# Tuning a nanobody against a FeoA-like domain

The target is a bacterial ferrous iron transporter FeoA-like domain-containing protein: MNLLEAEEGKEYIVKEILTDDEELNAFLFSLGCYSGEPITVISHLKGGCVVSIKDGRYNMDTDLAKAISI

The starting binder is a nanobody (VHH): QLQLVESGGGLVQAGGSMRLSCAASGTISNYDRGWHRQAPGKQRELVARIENGRTYYDDSVKGRFTISRDNTKNTVYLQMNSLKVEDTAVYYCAAIVRFGSGPPSYSISYWGQGTQVTVSS

Co-folded model of the target and the binder:
């Protein structure tokens, strides 16, 4: 499943990042978003979701949320 | 961690002016920046955006609000003139980063904690 399917407020563990974009993957890694790390969807929005990673909050668009397997 | 801090909000009379500031930590000078607002009982809406030298404004603020940036201070401003009661809201600044060159492409944005703007009649 991916972040769009996640229950709000429930902590999941990132399974894998399903993109080939090297810069994006490095950026996600710098936030603490990579395989084995906890992630929580705070709220679902039209066009994406708000996530919590290591006490940081980020808005990810729909295509990015689909690419984060949990 | 990237951090965005809004300041400059407060109480102002209708017809007045106010300038909001959004200071960022880290190296986000290349990111698109913007201001959104959320009035009581409403969804958050885009107010203004500045990207690669171009500016965009919501029709409700066009001609009254001006977004600008100072890359040397890593700060974005929203100058608000001719304020109206309906401009009352919490104002959030955002930094938006995009990746990819085609379908799919991806974006991540960061939001500050918000600053309250209250316009009294």
């Amino acid at each position: 499943m991916n972040l769009l399917e996640a229950e709000e407020g429930k902590e999941y563990i990132v399974k894998e990042i399903l993109t080939d974009d090297e810069e994006l993957n490095a950026f996600l890694f710098s936030l603490g978003c990579y395989s084995g790390e906890p992630i929580t969807v705070i709220s679902h929005l039209k066009g994406g979701c708000v996530v919590s990673i290591k006490d940081g909050r980020y808005n990810m668009d729909t295509d990015l949320a689909k690419a984060i397997s949990i | 961690q990237l951090q965005l801090v809004e300041s400059g909000g407060g109480l102002v009379q209708a017809g007045g002016s106010m300038r909001l500031s959004c200071a960022a930590s880290g190296t986000i000078s290349n990111y698109d920046r913007g201001w959104h607002r959320q009035a009581p009982g409403k969804q958050r809406e885009l107010v203004a955006r500045i990207e690669n030298g171009r500016t965009y404004y919501d029709d409700s603020v066009k001609g009254r609000f001006t977004i600008s940036r100072d890359n040397t201070k890593n700060t974005v401003y929203l100058q608000m003139n001719s304020l109206k009661v309906e401009d009352t809201a919490v104002y959030y600044c955002a930094a938006i980063v995009r990746f990819g060159s085609g379908p799919p492409s991806y974006s991540i944005s960061y939001w500050g904690q918000g600053t309250q703007v209250t316009v009294s009649s």

Residues are numbered sequentially along each chain, without an antibody numbering scheme. All structures and mutation effects described here come from computation, not from measurement.

The site on the target combines a hydrophobic helical surface, including Leu24, Phe27 and Leu64, with a strand carrying Tyr58, Asn59 and Asp61. The nanobody meets both through its third complementarity-determining region, CDR3. Binder Ser107 and Ser109 pair backbone to backbone with the strand, while binder Val97, Phe99, Pro104, Tyr106, Ile108 and Tyr110 rest against the surrounding surface. Each step mutates the best design so far, and only mutations from a better-ranking variant are carried forward.

## Step 1: Tyr31Ile and Phe99Leu

With Tyr31Ile and Phe99Leu together, predicted affinity decreases. In the starting binder, Tyr31 of CDR1 only grazes target Phe27, whereas Phe99 lies against target Glu23, Leu24 and Phe27. The variant cannot be placed reliably on the target. Losing the more engaged ring at position 99 is a plausible cause, but this step does not separate the mutations.

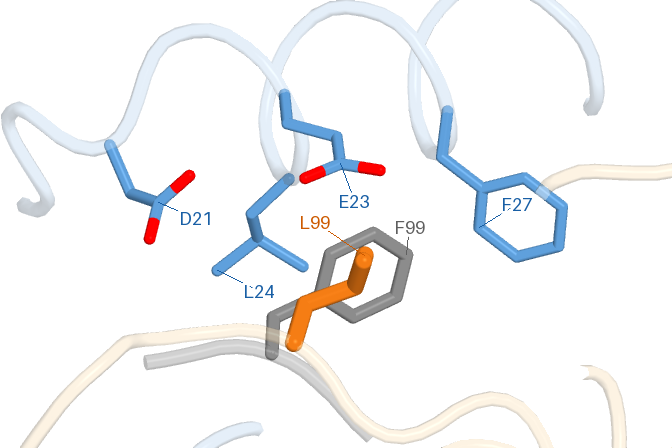
Phe99Leu, with the old side chain in gray, the new one in orange, and target Asp21, Glu23, Leu24 and Phe27 in blue. Only one of the repeated predictions is pictured each time, with dashes for its possible hydrogen bonds; some don't hold up in repeat predictions, and the text doesn't count them.

## Step 2: Val97Leu

Val97Leu ranks about the same as the starting design. Both side chains contact target Phe27, so the position appears to have room for a larger aliphatic group, although leucine brings no advantage. Valine stays.

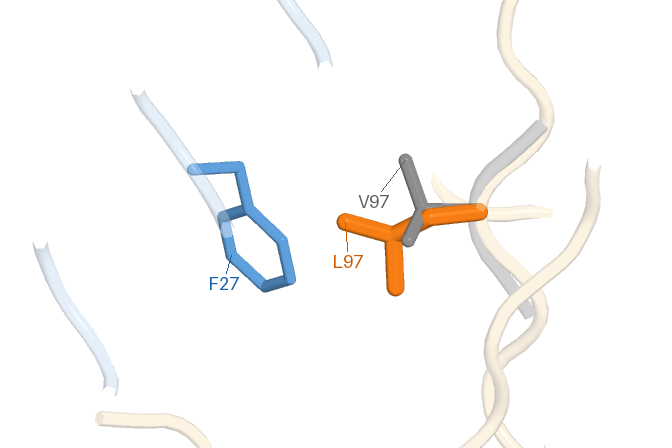
Val97Leu beside target Phe27.

## Step 3: Phe99Asn

Phe99Asn makes the modelled interface deteriorate sharply. Phenylalanine offers a broad nonpolar face to the target helix at Glu23, Leu24 and Phe27, and with asparagine no dependable binding geometry emerges. A small polar amide is probably a poor cover for this largely hydrophobic patch.

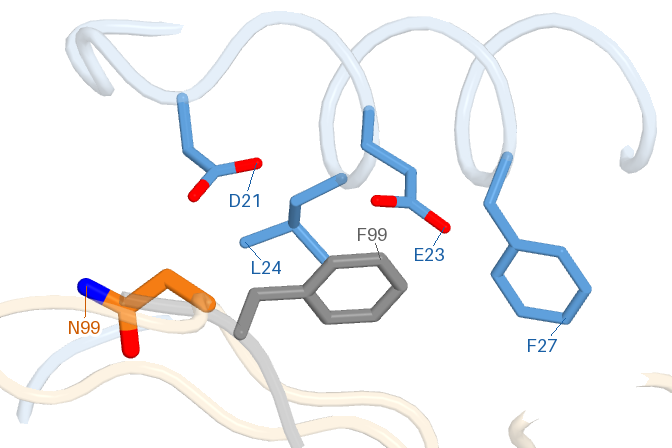
Phe99Asn with target Asp21, Glu23, Leu24 and Phe27.

## Step 4: Tyr31Phe

Tyr31Phe leaves predicted affinity essentially unchanged and is not kept. Without the hydroxyl, this CDR1 residue loses its marginal contact with target Phe27, while Leu2 of the binder framework comes to lie against that ring. The hydroxyl seems to matter little.

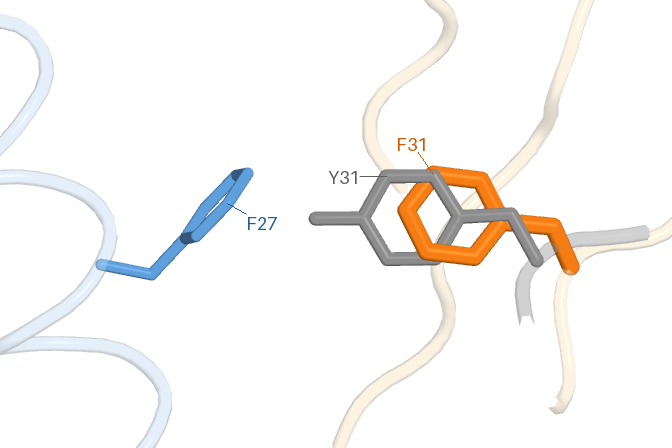
Tyr31Phe near target Phe27.

## Step 5: Tyr106Pro

The Tyr106Pro variant ranks far worse. The binder's tyrosine spans target Thr19, Leu24, Asp63 and Leu64, linking separate parts of the site, whereas the variant's position on the target is uncertain. Proline both removes the large ring and restricts the CDR3 backbone, and either effect could be responsible.

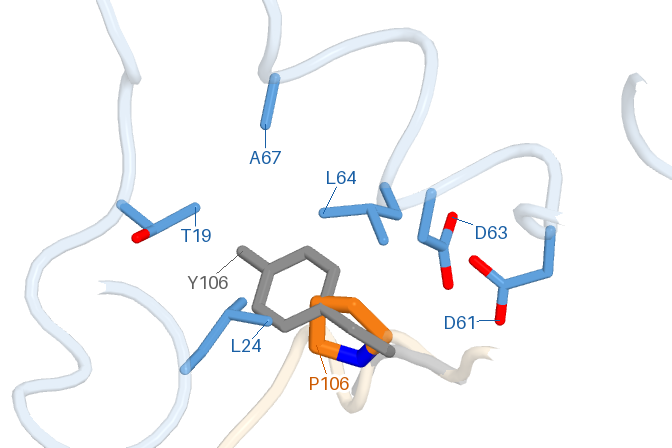
Tyr106Pro among target Thr19, Leu24, Asp63 and Leu64.

## Step 6: Arg33Val

Predicted affinity increases with Arg33Val, and this variant becomes the best design so far. Neither side chain at this CDR1 position makes a lasting contact with the target, although binder Gln1 now meets target Tyr58. The benefit is presumably indirect: replacing a long, charged side chain with a compact one may alter how the nanobody supports its binding loops.

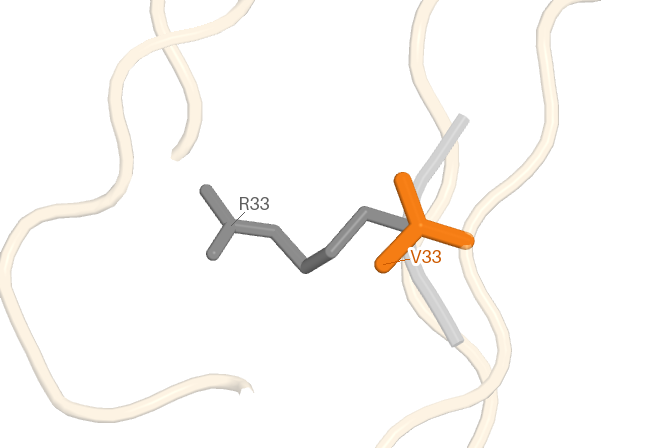
Arg33Val, with no target residue near enough to be drawn.

## Step 7: Ile108Tyr

Adding Ile108Tyr to the Val33 design causes a large decrease in predicted affinity. Isoleucine sits among target Phe27, Tyr58 and Leu64, where the helices meet the strand. The variant has no trustworthy placement, suggesting that a long ring with a polar tip fits this hydrophobic space poorly.

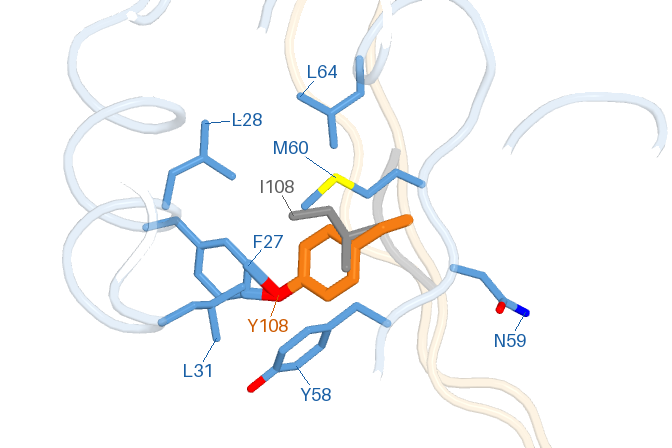
Ile108Tyr amid target residues including Phe27, Tyr58 and Leu64.

## Step 8: Phe99Met

Phe99Met ranks far worse than the best design so far. The ring's contacts with target Glu23, Leu24 and Phe27 give way to a complex too uncertain to interpret. Since methionine is nonpolar, hydrophobicity alone seems insufficient here. The flat, rigid shape of phenylalanine, which leucine and asparagine also lack, probably matters.

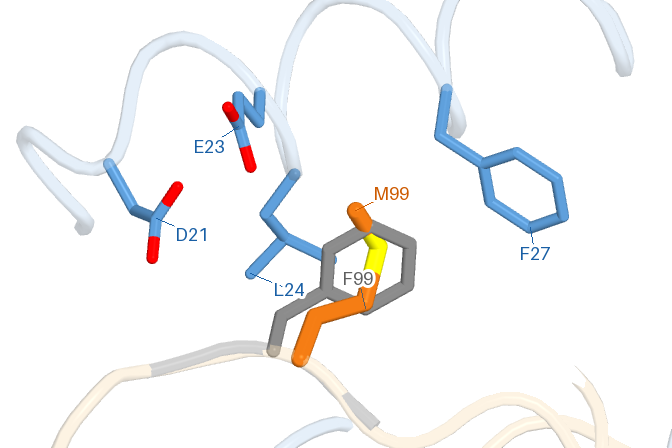
Phe99Met beside target Asp21, Glu23, Leu24 and Phe27.

## Step 9: Tyr106Val

With Tyr106Val, the modelled interface deteriorates greatly. No reliable arrangement is found, and valine is probably too short to reach from target Thr19 and Leu24 across to Asp63 and Leu64. Valine lacks proline's backbone ring yet also fares badly, which points to loss of the tyrosine side chain as the shared cause.

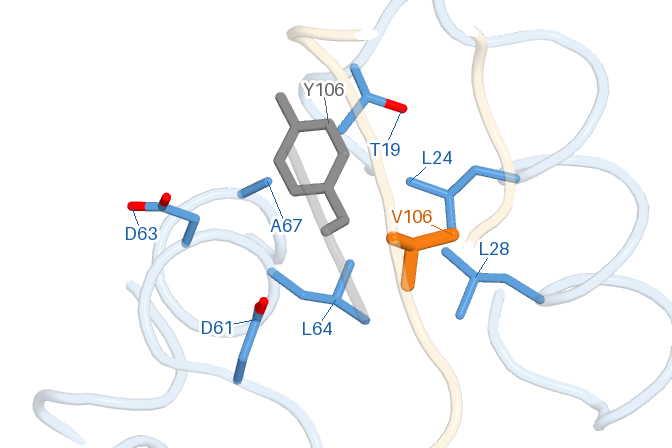
Tyr106Val laid onto the earlier design's pose, with target residues including Thr19, Leu24, Asp63 and Leu64.

## Step 10: Ser109Arg

Ser109Arg decreases predicted affinity. The backbone hydrogen bond to target Asn59 survives, but the long cationic side chain finds no partner, and binder Gln1 loses contact with target Tyr58. Arginine may add bulk and charge beside the paired strands without a compensating interaction.

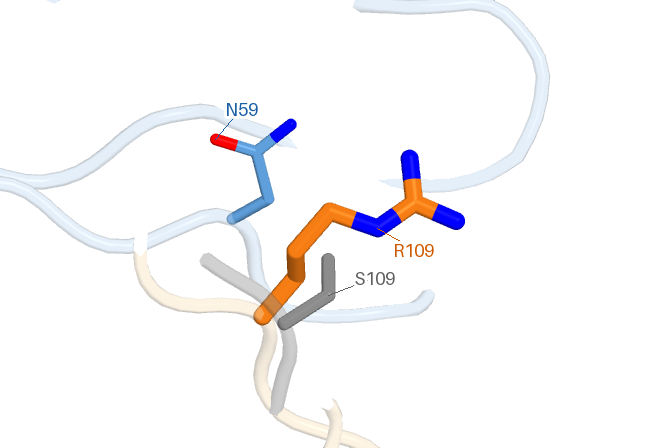
Ser109Arg opposite target Asn59.

## Step 11: Ile108Val and Tyr110Arg

The combination of Ile108Val and Tyr110Arg ranks worse. Binder Val108 still meets target Phe27 and Tyr58 but no longer reaches Leu64. Binder Arg110 lies against target Tyr58, as the tyrosine does, and adds a hydrogen bond to the backbone of target Arg57. Binder Gln1 again parts from target Tyr58. The new bond apparently does not offset the losses, though this step alone cannot assign the cost to either mutation.

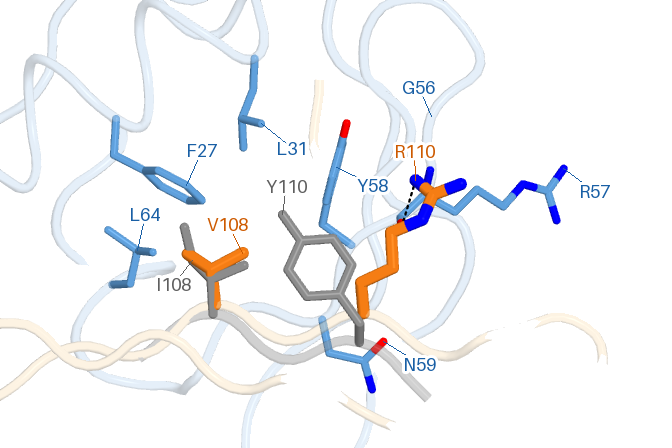
Ile108Val and Tyr110Arg with target residues including Phe27, Arg57, Tyr58 and Leu64.

## Step 12: Gly100Arg and Ser109Gly

When Gly100Arg accompanies Ser109Gly, predicted affinity decreases steeply. The backbone of binder Gly100 hydrogen bonds to target Asp21, whereas arginine merely brushes target Asp20. Binder Gly109 preserves the backbone bond to target Asn59.

Other contacts shift too. Binder Ser105 gains hydrogen bonds to target Asp61 and Asp63, and binder Ile108 trades target Leu64 for Met60. Binder Val97 leaves target Phe27, and binder Gln1 leaves target Tyr58. Removing one glycine and introducing another may reshape CDR3, but their separate effects are unknown.

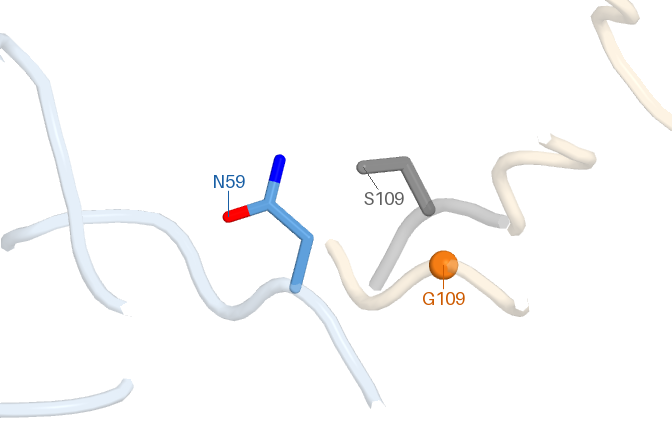
Ser109Gly opposite target Asn59.

## Step 13: Ser109Asp

Ser109Asp ranks far worse. Aspartate retains the backbone bond to target Asn59 and adds both a hydrogen bond and close packing with that residue, while binder Tyr110 gains contact with target Phe27. These contacts do not explain the result. One possibility is that a negative charge is costly near a target surface already bearing Asp61 and Asp63, although arginine shows that the opposite charge is no remedy.

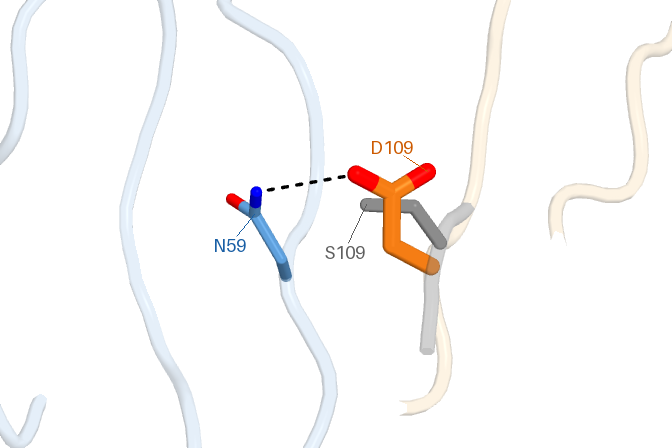
Ser109Asp beside target Asn59.

## Step 14: Ser109Val

The modelled interface deteriorates with Ser109Val. Valine keeps the backbone pairing and rests its side chain against target Asn59, while binder Gln1 loses target Tyr58. Valine generally suits strands, but that tendency is evidently not enough at this position.

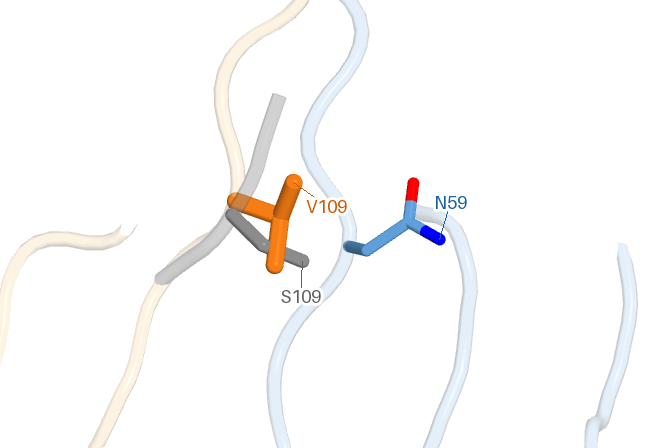
Ser109Val with target Asn59.

## Step 15: Ser109Leu

Predicted affinity holds roughly steady with Ser109Leu, so serine stays. Like valine, leucine keeps the backbone bond and leans on target Asn59, and binder Gln1 loses target Tyr58. The contacts therefore cannot explain the different outcomes. Leucine branches farther from the backbone, which may make it easier to accommodate.

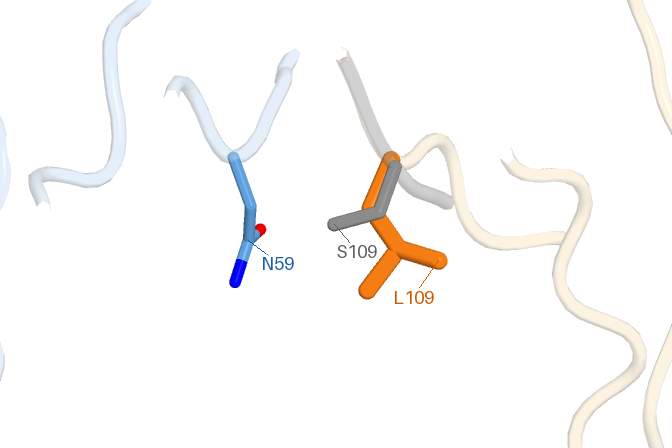
Ser109Leu next to target Asn59.

## Step 16: Pro104Tyr and Ile108Pro

Together, Pro104Tyr and Ile108Pro rank far worse. Beforehand, binder Pro104 contacts target Asp63, and binder Ile108 nestles among target Phe27, Tyr58 and Leu64. Afterward, the binding geometry is unresolved. A proline between the strand-pairing serines could distort the backbone, but removing the proline at 104 could also disturb the loop.

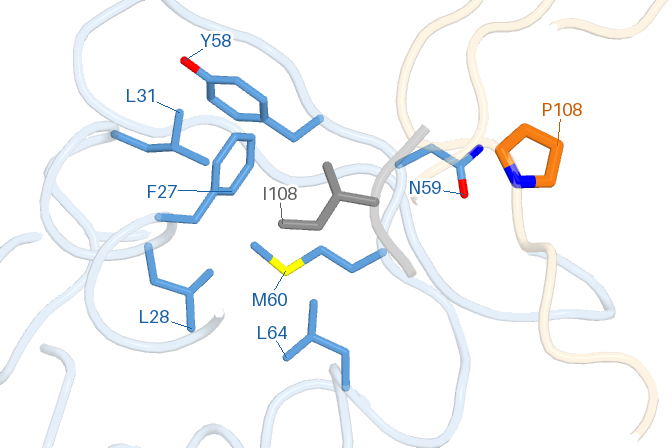
Ile108Pro laid onto the earlier design's pose, with target residues including Phe27, Tyr58 and Leu64.

## Step 17: Ile108Val

On its own, Ile108Val ranks about the same and is not adopted. The shorter side chain keeps target Phe27 and Tyr58 while giving up Leu64, so that last contact appears dispensable. This suggests that the decline in step 11 comes from Tyr110Arg, either alone or in combination with the valine.

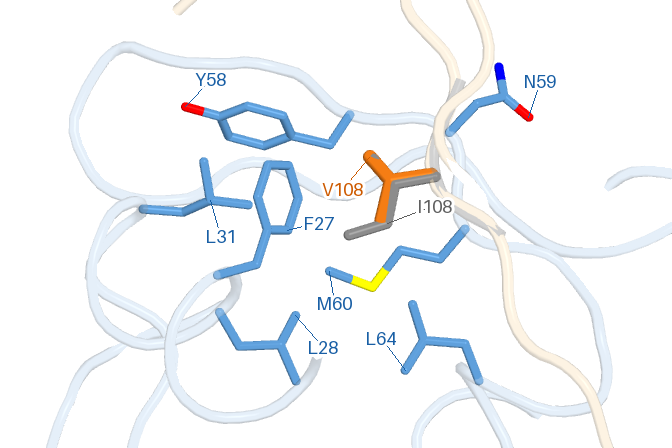
Ile108Val among target residues including Phe27, Tyr58 and Leu64.

## Step 18: Val97Ile

Val97Ile improves the modelled interface and joins Arg33Val in the best design so far. The residue's partner remains target Phe27. Isoleucine adds a carbon while retaining valine's branch next to the backbone, whereas leucine, neutral in step 2, moves that branch outward. Extra nonpolar surface in this particular shape may fit the ring more closely, although leucine was tried before Arg33Val was present.

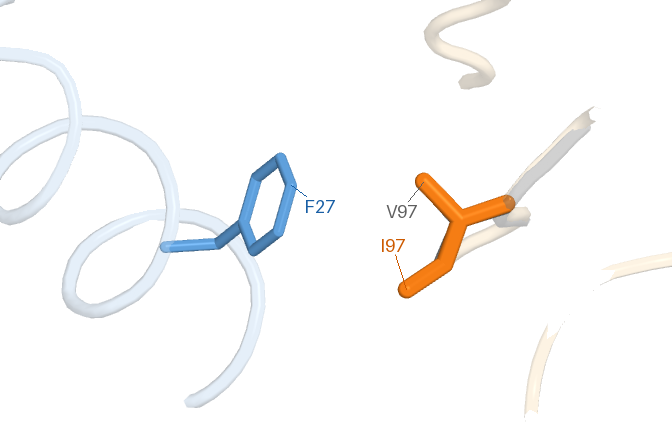
Val97Ile beside target Phe27.

## Step 19: Tyr31His and Ile96Val

With Tyr31His and Ile96Val, predicted affinity increases, and both are kept. Binder His31 only skims target Phe27, as tyrosine does, and CDR3 position 96 has no persistent target contact before or after. The visible change is at the binder's N-terminus: Leu2 settles against target Phe27 and Leu31 and forms a backbone hydrogen bond to target Tyr58, which binder Gln1 releases. The mutations may help indirectly through this rearrangement, but neither can be credited alone.

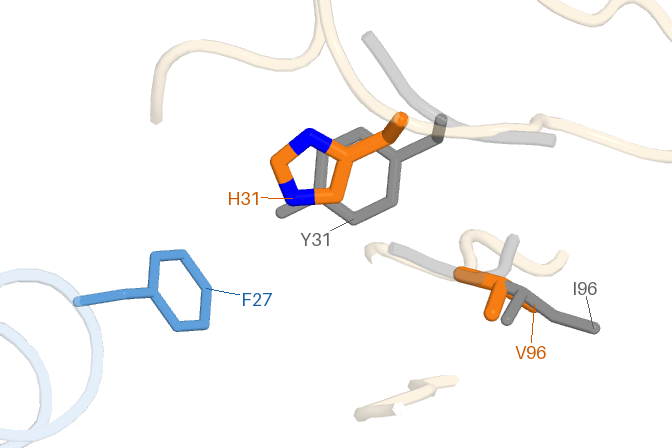
Tyr31His and Ile96Val with target Phe27.

## The final design

The best design overall is: QLQLVESGGGLVQAGGSMRLSCAASGTISNHDVGWHRQAPGKQRELVARIENGRTYYDDSVKGRFTISRDNTKNTVYLQMNSLKVEDTAVYYCAAVIRFGSGPPSYSISYWGQGTQVTVSS

It carries Tyr31His, Arg33Val, Ile96Val and Val97Ile, ranks far better than the start, and has a confidently predicted interface. CDR3 still dominates, joined by the N-terminus, where binder Gln1 meets target Asp55 and Gly56 and binder Leu2 meets target Phe27, Leu31 and Tyr58.

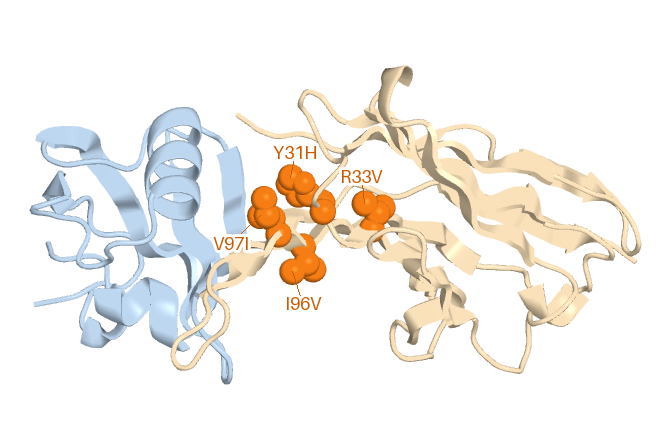
The final complex, with the target in pale blue, the binder in pale orange, and side chains that differ from the start as orange spheres.

## What this target wants from a binder

The predictions favor a CDR3 that pairs with the target strand and covers the adjoining hydrophobic surface. Binder Ser107 and Ser109 supply the pairing, with target Asp61 and Asn59. Aromatic rings at binder positions 99 and 106 cover the area around target Leu24, and Tyr110 lies against target Tyr58. Beside target Phe27, branched aliphatic side chains are preferred: isoleucine at binder position 97, and isoleucine or valine at 108. Smaller residues away from the main contacts, namely binder Val33 and the His31 and Val96 pair, are also favored, probably for indirect reasons.

The predictions disfavor binders that give up the rings at 99 or 106, place tyrosine at 108, or put arginine, aspartate or valine at 109. Changing the loop's glycines and prolines also looks risky, though much of that evidence comes from paired mutations. An added hydrogen bond is no guarantee of higher predicted affinity at this site.